Tuning a minibinder against a Deinococcus NB-ARC domain-containing protein

The target, from a Deinococcus NB-ARC domain-containing protein: MTDFRSHRIPGHLPLRPHALVGREPLLLTASRLLRDRRVRLLTLRGPGGIGKTRLALEIAYRLSPEFERGAVWVNLAELRDPSEVAPAVAQALGVPSEDSTDLLTRLGPGSLLLVLDNFEHLAPAASDVAALTAGAPNLRVLVTSRTALHVRGEQEFPVGPLPLPAPNEPLLASPAVQLLSRARRRLIRTSA

The starting minibinder: DELSLKVYEDEDMYEFTYKHGKTTYEIFAHPDRDKDGEIKSFYLHYKVDGQWYEMTIEIEDDQ

In silico complex, binder last:
Amino acid sequence: MTDFRSHRIPGHLPLRPHALVGREPLLLTASRLLRDRRVRLLTLRGPGGIGKTRLALEIAYRLSPEFERGAVWVNLAELRDPSEVAPAVAQALGVPSEDSTDLLTRLGPGSLLLVLDNFEHLAPAASDVAALTAGAPNLRVLVTSRTALHVRGEQEFPVGPLPLPAPNEPLLASPAVQLLSRARRRLIRTSA
Amino acid sequence: DELSLKVYEDEDMYEFTYKHGKTTYEIFAHPDRDKDGEIKSFYLHYKVDGQWYEMTIEIEDDQ
């Protein structure tokens, strides 16, 4: 029996204790990637302490109104076993904690943003996340982790100190950069 | 070479797709504006070969 109310309960987001400072480009790019129908799983990757969780929270607050079922936050930091991830997701969605009921069925067809915070110590559960995104086309998953999940459909997005920009020389000489150098004069003629 | 542009006015952001040979760059450009609204620089996120990178492009005054 499907609990109709469980599929409609909006996720709870933690309170935002402080303004996000100095991260607007990162926020806008990551948010746009999640809006892209081609990206179902976005991993904010980077070292501990660089603000991945705070960034994910801001993204979730901004995008929640664009999802029929809102955004749901799952804090994984205290989980010790990868097998606990699916139950934690189910609990955050407000579904009964009965047996191994198919989480995909309980997600329903409505669009939903699922945030999995602090995934790095639960690597064996990554395939379960990939299965959710594959089976629920209107689900978008945002993950914070020190490392990539290394699963199909994952789009990694580095946060904090990025690798040295090795392949940027062709871009710097390109018509794209030349157009940006002219941007203050002409780019407003095209709208999305 | 192919270049396309989308403008996201509500986000003050530009999206380019630039194809050069077999390489495709996906670029999000974020202007940094002075108090008069003039663009001083762009902060870029760009994707090439499946990986995202960043850089800043300073806008020089016209000579």

The binder's five strands span two target patches. One surrounds Pro25, Leu28, Thr29 and Phe157, with Arg32 and Arg35 adding positive charge. The other is a largely hydrophobic, mostly helical stretch from Leu171 to Leu187. All structures and binding effects here are computed, not measured.

Substitutions are always in the binder. Each mutant is built from and compared with the reference, the best design so far.

What follows from Tyr8→His, Phe28→Leu and Lys47→Gln? Tyr8 lies against target Arg32, Phe28 covers target Thr29, Arg32 and Leu33, and Lys47 hydrogen-bonds to target Gln155. Computed binding goes down sharply, and no reliable pose emerges. Shrinking two aromatic side chains may leave this target helix poorly covered.

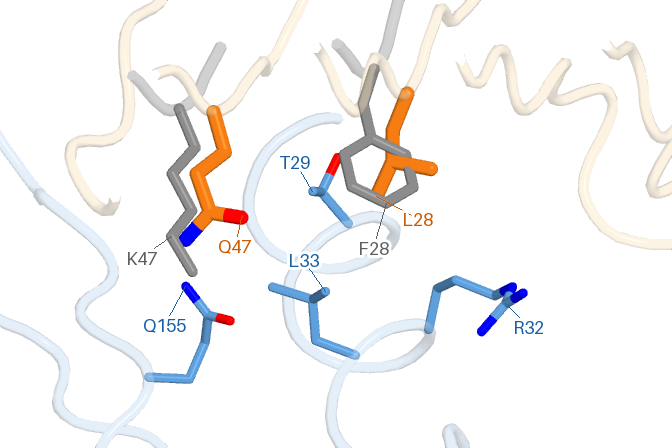
Phe28→Leu and Lys47→Gln near target Thr29, Arg32 and Gln155, with old side chains gray, new ones orange and target residues blue. Only one of the repeated predictions is pictured each time, with dashes for its possible hydrogen bonds; the text goes by what most predictions agree on, which may be fewer bonds.

Binder Tyr18 touches target Ser174 and Pro175, while binder Trp52 meets target Leu33, Gln155 and Phe157. How do Tyr18→Thr and Trp52→Asn fare? The mutant comes out far behind in the prediction, its placement uncertain. Small polar groups probably cannot replace the broad surfaces of these rings.

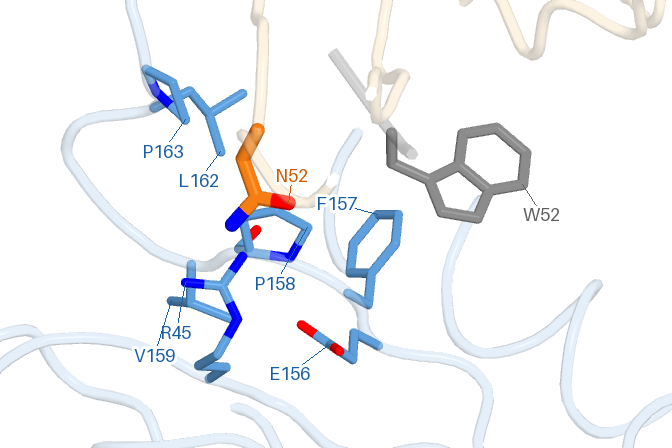
Trp52→Asn, overlaid on the reference pose, near target Glu156, Phe157 and Pro158.

What do His45→Phe and Glu54→Trp do? His45 sits among target Pro25, Leu26 and Phe157 and hydrogen-bonds to target Thr29, and Glu54 rests on target Leu162. Computed binding goes down. Without a dependable pose, crowding by the larger rings is only a possible explanation.

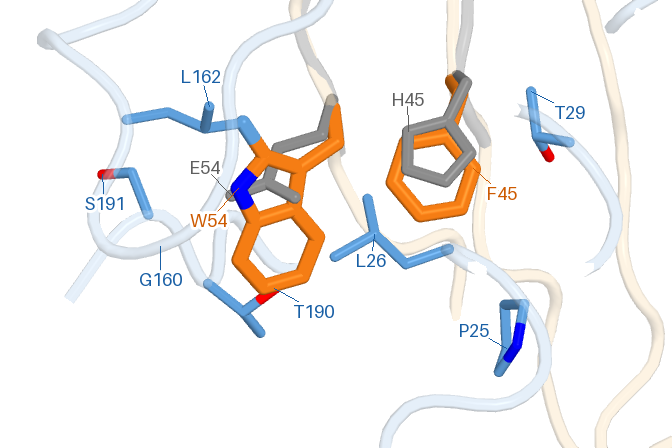
His45→Phe and Glu54→Trp with target Pro25, Leu26, Thr29 and Leu162.

Binder Met13 contacts target Leu28 and Arg32, and binder Ile39 leans on target Arg184. Where do Met13→Trp and Ile39→Asp lead? Computed binding goes down steeply, leaving the arrangement unclear. A rigid indole may not fit where flexible methionine does, or aspartate may sacrifice useful nonpolar contact.

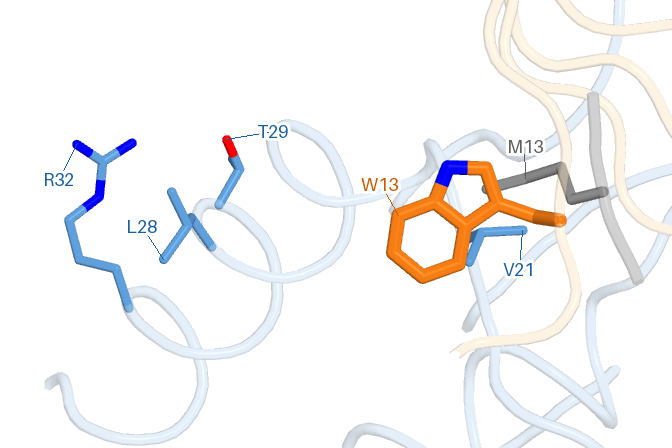
Met13→Trp beside target Leu28, Thr29 and Arg32.

How do His45→Ile and Ile59→Leu compare with the reference? His45 hydrogen-bonds to target Thr29 in mostly nonpolar surroundings, and loop residue Ile59 touches target Arg184. This mutant comes out far ahead in the prediction and becomes the reference.

Ile45 gives up the hydrogen bond but keeps the same neighbors and adds target Leu162, while Leu59 stays on target Arg184. The pose shifts, and binder Tyr25 gains a hydrogen bond to target Glu169. A compact hydrophobe plausibly suits position 45, though neither substitution is tested alone.

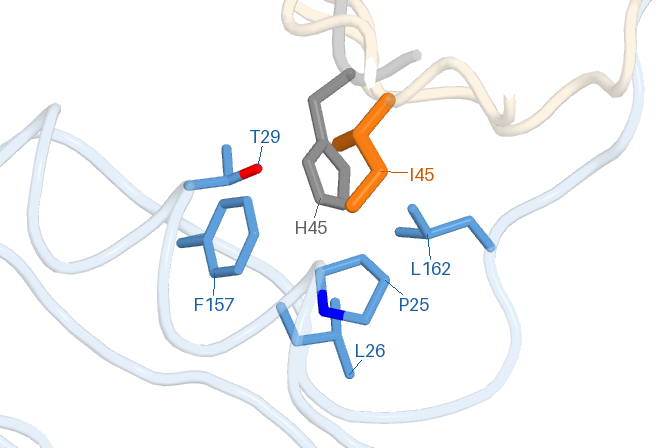
His45→Ile among target Pro25, Leu26, Thr29, Phe157 and Leu162.

What happens with His30→Met, Tyr53→Ser and Met55→Trp? His30 touches target Pro25 and Leu28 and hydrogen-bonds to target Thr29. Tyr53 lies on target Pro163 and Pro165, and Met55 on target Pro165, Leu171 and Leu172. Computed binding goes down greatly, with no trustworthy pose. Methionine cannot reproduce histidine's hydrogen bond, and the size changes on strand five may also disturb packing.

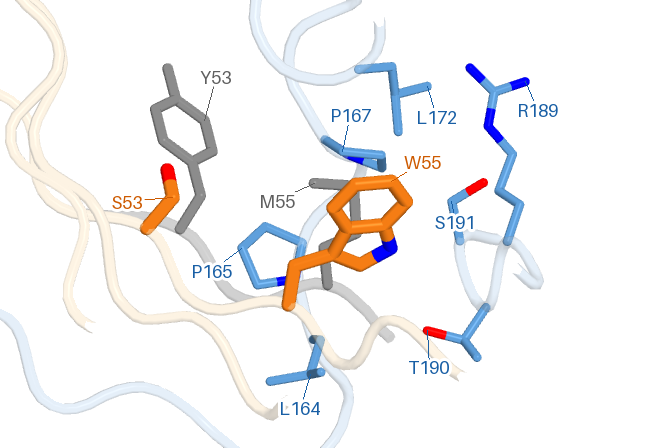
Met55→Trp and Tyr53→Ser near target Pro165, Pro167 and Leu172.

Binder Tyr18 spans target Ser174 to Ala176, binder Glu38 forms a salt bridge with target Arg184, and binder Leu44 grazes target Leu171 and Leu180. What comes of Tyr18→Asp, Glu38→Arg and Leu44→Met? The mutant comes out far behind in the prediction. In a shifted pose, Met44 settles against target Leu180, but Asp18 hardly reaches the target and Arg38 finds no lasting partner. The lost ring and salt bridge probably outweigh the added packing.

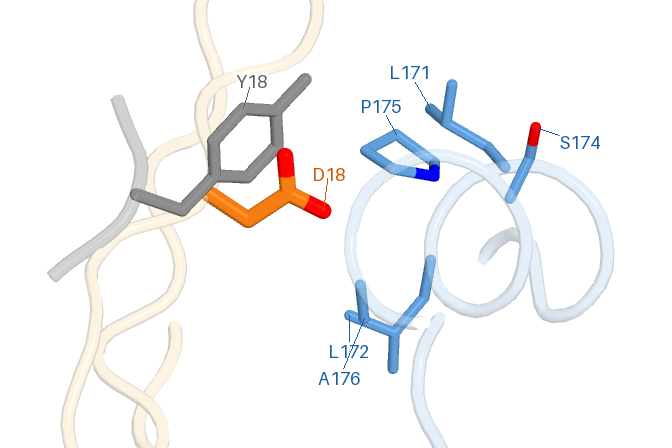
Tyr18→Asp beside target Ser174, Pro175 and Ala176.

Which way do Glu11→Asp and Phe16→Leu move the prediction? Glu11 touches target Leu28 and forms salt bridges with target Arg32, Arg35 and Arg62, while Phe16 covers target Leu179 and Leu180. Computed binding goes up, and both substitutions enter the reference. Asp11 still pairs with target Arg32 and Arg62, and Leu16 meets target Ala176 and Leu180. Shorter side chains of similar chemistry may fit more easily, but the contacts alone do not explain the gain.

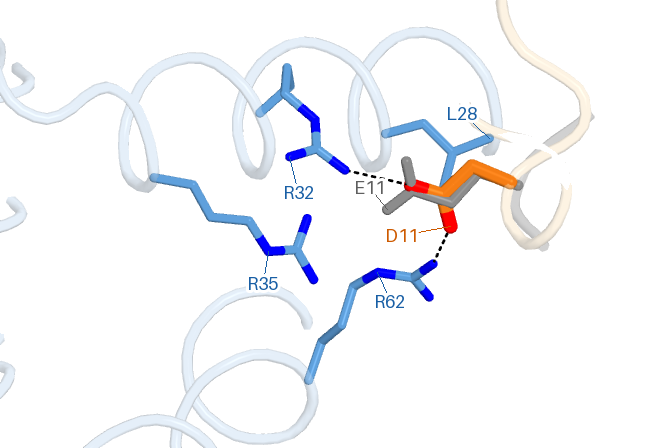
Glu11→Asp with target Leu28, Arg32, Arg35 and Arg62.

What is the effect of Tyr8→Phe, Leu16→Asp and Leu44→Phe? Tyr8 rests on target Arg32 and Leu16 on target Ala176 and Leu180, while Leu44 skims target Leu171 and Leu180. The mutant comes out behind in the prediction. Phe8 adds target Arg35 and Phe44 reaches target Val177, but Asp16 only brushes target Ala176, and binder Asp11 loses its bridge to target Arg32. Placing a charge against a nonpolar patch is a likely cost.

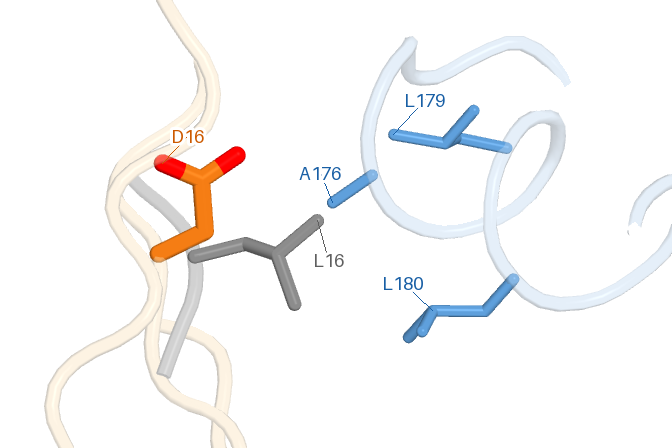
Leu16→Asp near target Ala176, Leu179 and Leu180.

How do Tyr25→Trp, Tyr43→Val and Trp52→Asn turn out? Tyr25 contacts target Glu169 and Leu171, and Tyr43 target Pro25. Trp52 covers target Leu33, Phe157 and Pro158 and hydrogen-bonds to the backbone of target Glu156. Computed binding goes down markedly, and the binder cannot be placed with confidence. Both mutants carrying Asn52 lose heavily, suggesting that the indole matters, although each has other substitutions.

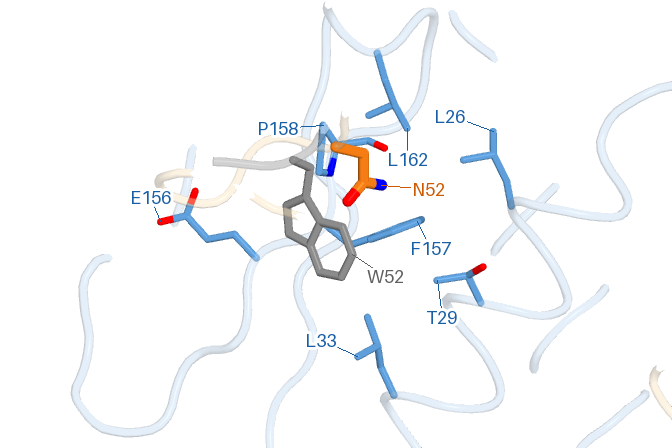
Trp52→Asn, overlaid on the reference pose, with target Leu33, Glu156, Phe157 and Pro158.

What about Leu3→Arg, Asp11→Ala and Asp62→Tyr? Leu3 lies against target Pro175, Ala176 and Leu179, Asp11 pairs with target Arg32 and Arg62, and Asp62 grazes target Arg184 and Arg185. This combination comes out behind in the prediction. Tyr62 gains target Leu172 and Val177, but Ala11 has no salt bridges, and Arg3 loses packing and approaches target Arg182. Lost attraction and added repulsion probably both contribute.

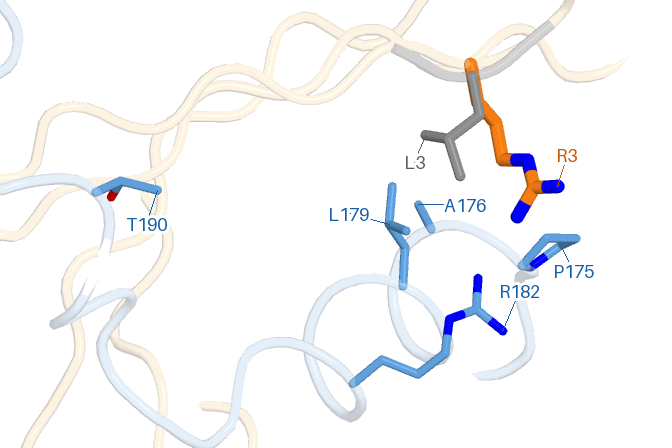
Leu3→Arg near target Pro175, Leu179 and Arg182.

Where do Glu15→Asp, Tyr25→Leu and Glu54→Gln leave the design? Glu15 brushes target Arg32, Tyr25 hydrogen-bonds to target Glu169 and touches target Leu171, and Glu54 runs along target Leu162 to Leu164. Computed binding goes down. Gln54 adds a hydrogen bond to the backbone of target Leu162, but Asp15 makes no stable contact and Leu25 keeps only target Leu171. Losing the tyrosine's hydrogen bond is a plausible cause.

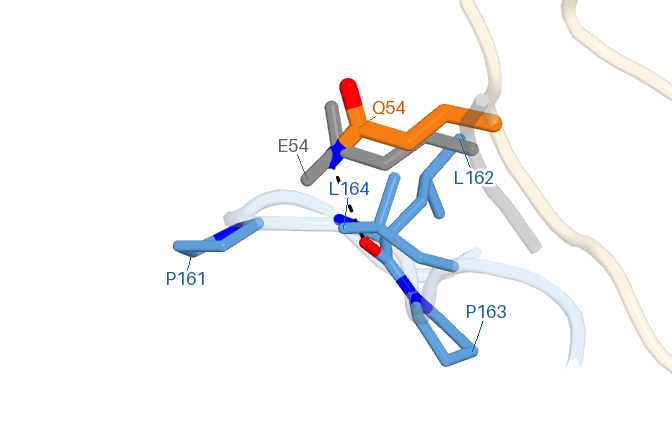
Glu54→Gln alongside target Pro161, Leu162, Pro163 and Leu164.

Binder His30 hydrogen-bonds to target Thr29, binder Phe42 sits on target Leu180, and binder Asp62 just reaches target Arg184 and Arg185. What do His30→Ser, Phe42→Leu and Asp62→Trp bring? The mutant comes out far behind in the prediction, without a settled pose. Smaller residues at 30 and 42 may loosen both patches at once, and the tryptophan's part is unclear.

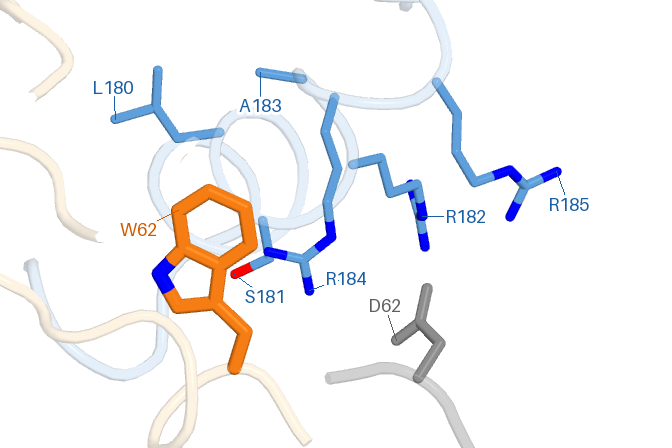
Asp62→Trp, overlaid on the reference pose, near target Arg182, Arg184 and Arg185.

How does the design respond to Asp11→Val and His30→Leu? Both original residues touch target Leu28, with Asp11 bridging to target arginines and His30 hydrogen-bonding to target Thr29. Computed binding goes down by a wide margin, and the pose is unresolved. Neither hydrocarbon side chain can supply those polar interactions, which may explain the drop.

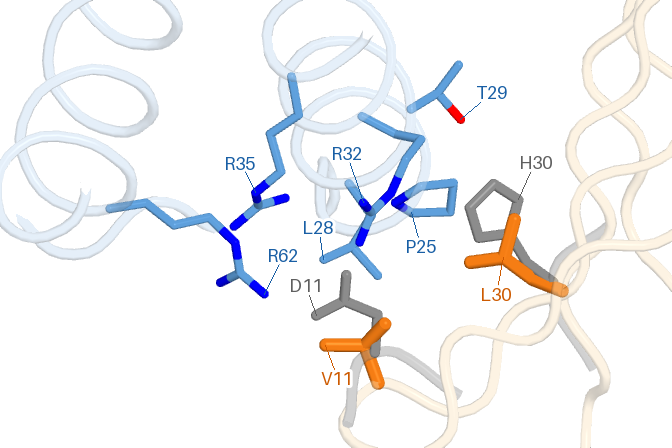
Asp11→Val and His30→Leu, overlaid on the reference pose, with target Leu28, Thr29, Arg32 and Arg62.

What results from Leu3→Arg, Leu5→Gln and Ile45→Thr? Both leucines contact target Leu179, and Ile45 nestles among target Pro25, Leu26, Thr29, Phe157 and Leu162. The mutant comes out far behind in the prediction, with no reliable contacts to inspect. Making all three positions more polar probably weakens hydrophobic packing on both patches.

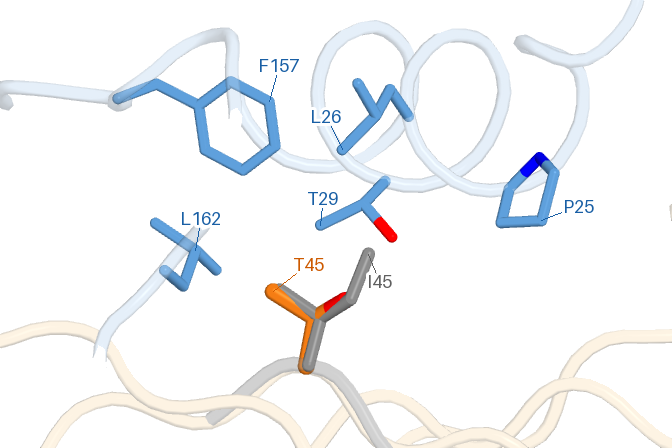
Ile45→Thr among target Pro25, Leu26, Thr29, Phe157 and Leu162.

How do Lys40→Arg, Glu54→Gln and Ile57→Val fare? Lys40 has no consistent target partner, Glu54 lines target Leu162 to Leu164, and Ile57 touches target Val177. Computed binding goes up, and all three are kept. Arg40 still lacks a partner, Gln54 again hydrogen-bonds to the backbone of target Leu162, and Val57 meets target Val177, Leu180 and Ser181. Valine may let the strand sit closer. Gln54 also appears in a losing mutant, so its hydrogen bond does not guarantee a gain.

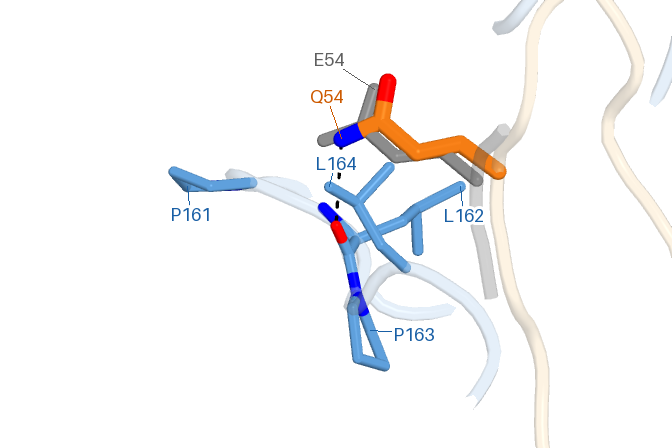
Glu54→Gln beside target Leu162, Pro163 and Leu164.

This last mutant is the best design overall, far ahead of the start in the prediction. It carries Glu11→Asp, Phe16→Leu, Lys40→Arg, His45→Ile, Glu54→Gln, Ile57→Val and Ile59→Leu.

Its sequence: DELSLKVYEDDDMYELTYKHGKTTYEIFAHPDRDKDGEIRSFYLIYKVDGQWYQMTVELEDDQ

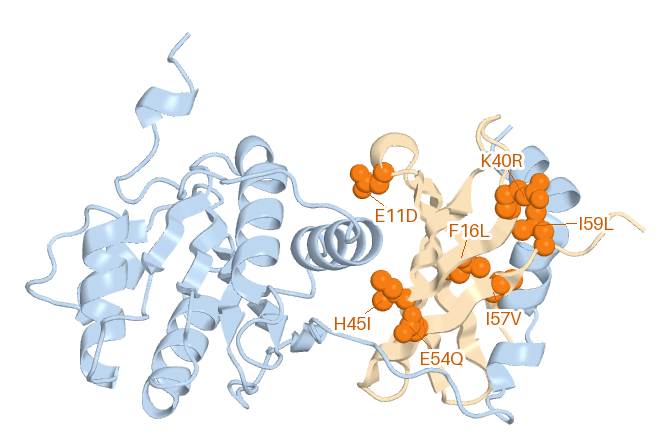
The final complex, with the target pale blue, the binder pale orange and side chains that differ from the start as orange spheres.

Because the substitutions come in groups, preferences at single positions remain inferences. On the patch around target Thr29 and Phe157, the predictions favor a binder with a compact hydrophobe such as isoleucine at 45, aromatic rings at 28 and 52, and a hydrogen-bonding histidine at 30. An acidic residue at binder position 11 complements target Arg32, Arg35 and Arg62.

On the patch around target Leu180, they favor aliphatic side chains at binder positions 3, 16 and 57, with tyrosine at 18 against target Pro175 and at 25 reaching target Glu169. Glutamine at binder position 54 can engage the backbone of the nearby target loop. The predictions disfavor charges at binder positions 3, 16 and 18, small polar replacements for the rings at 18 and 52, and giving up the polar contacts at 11 and 30.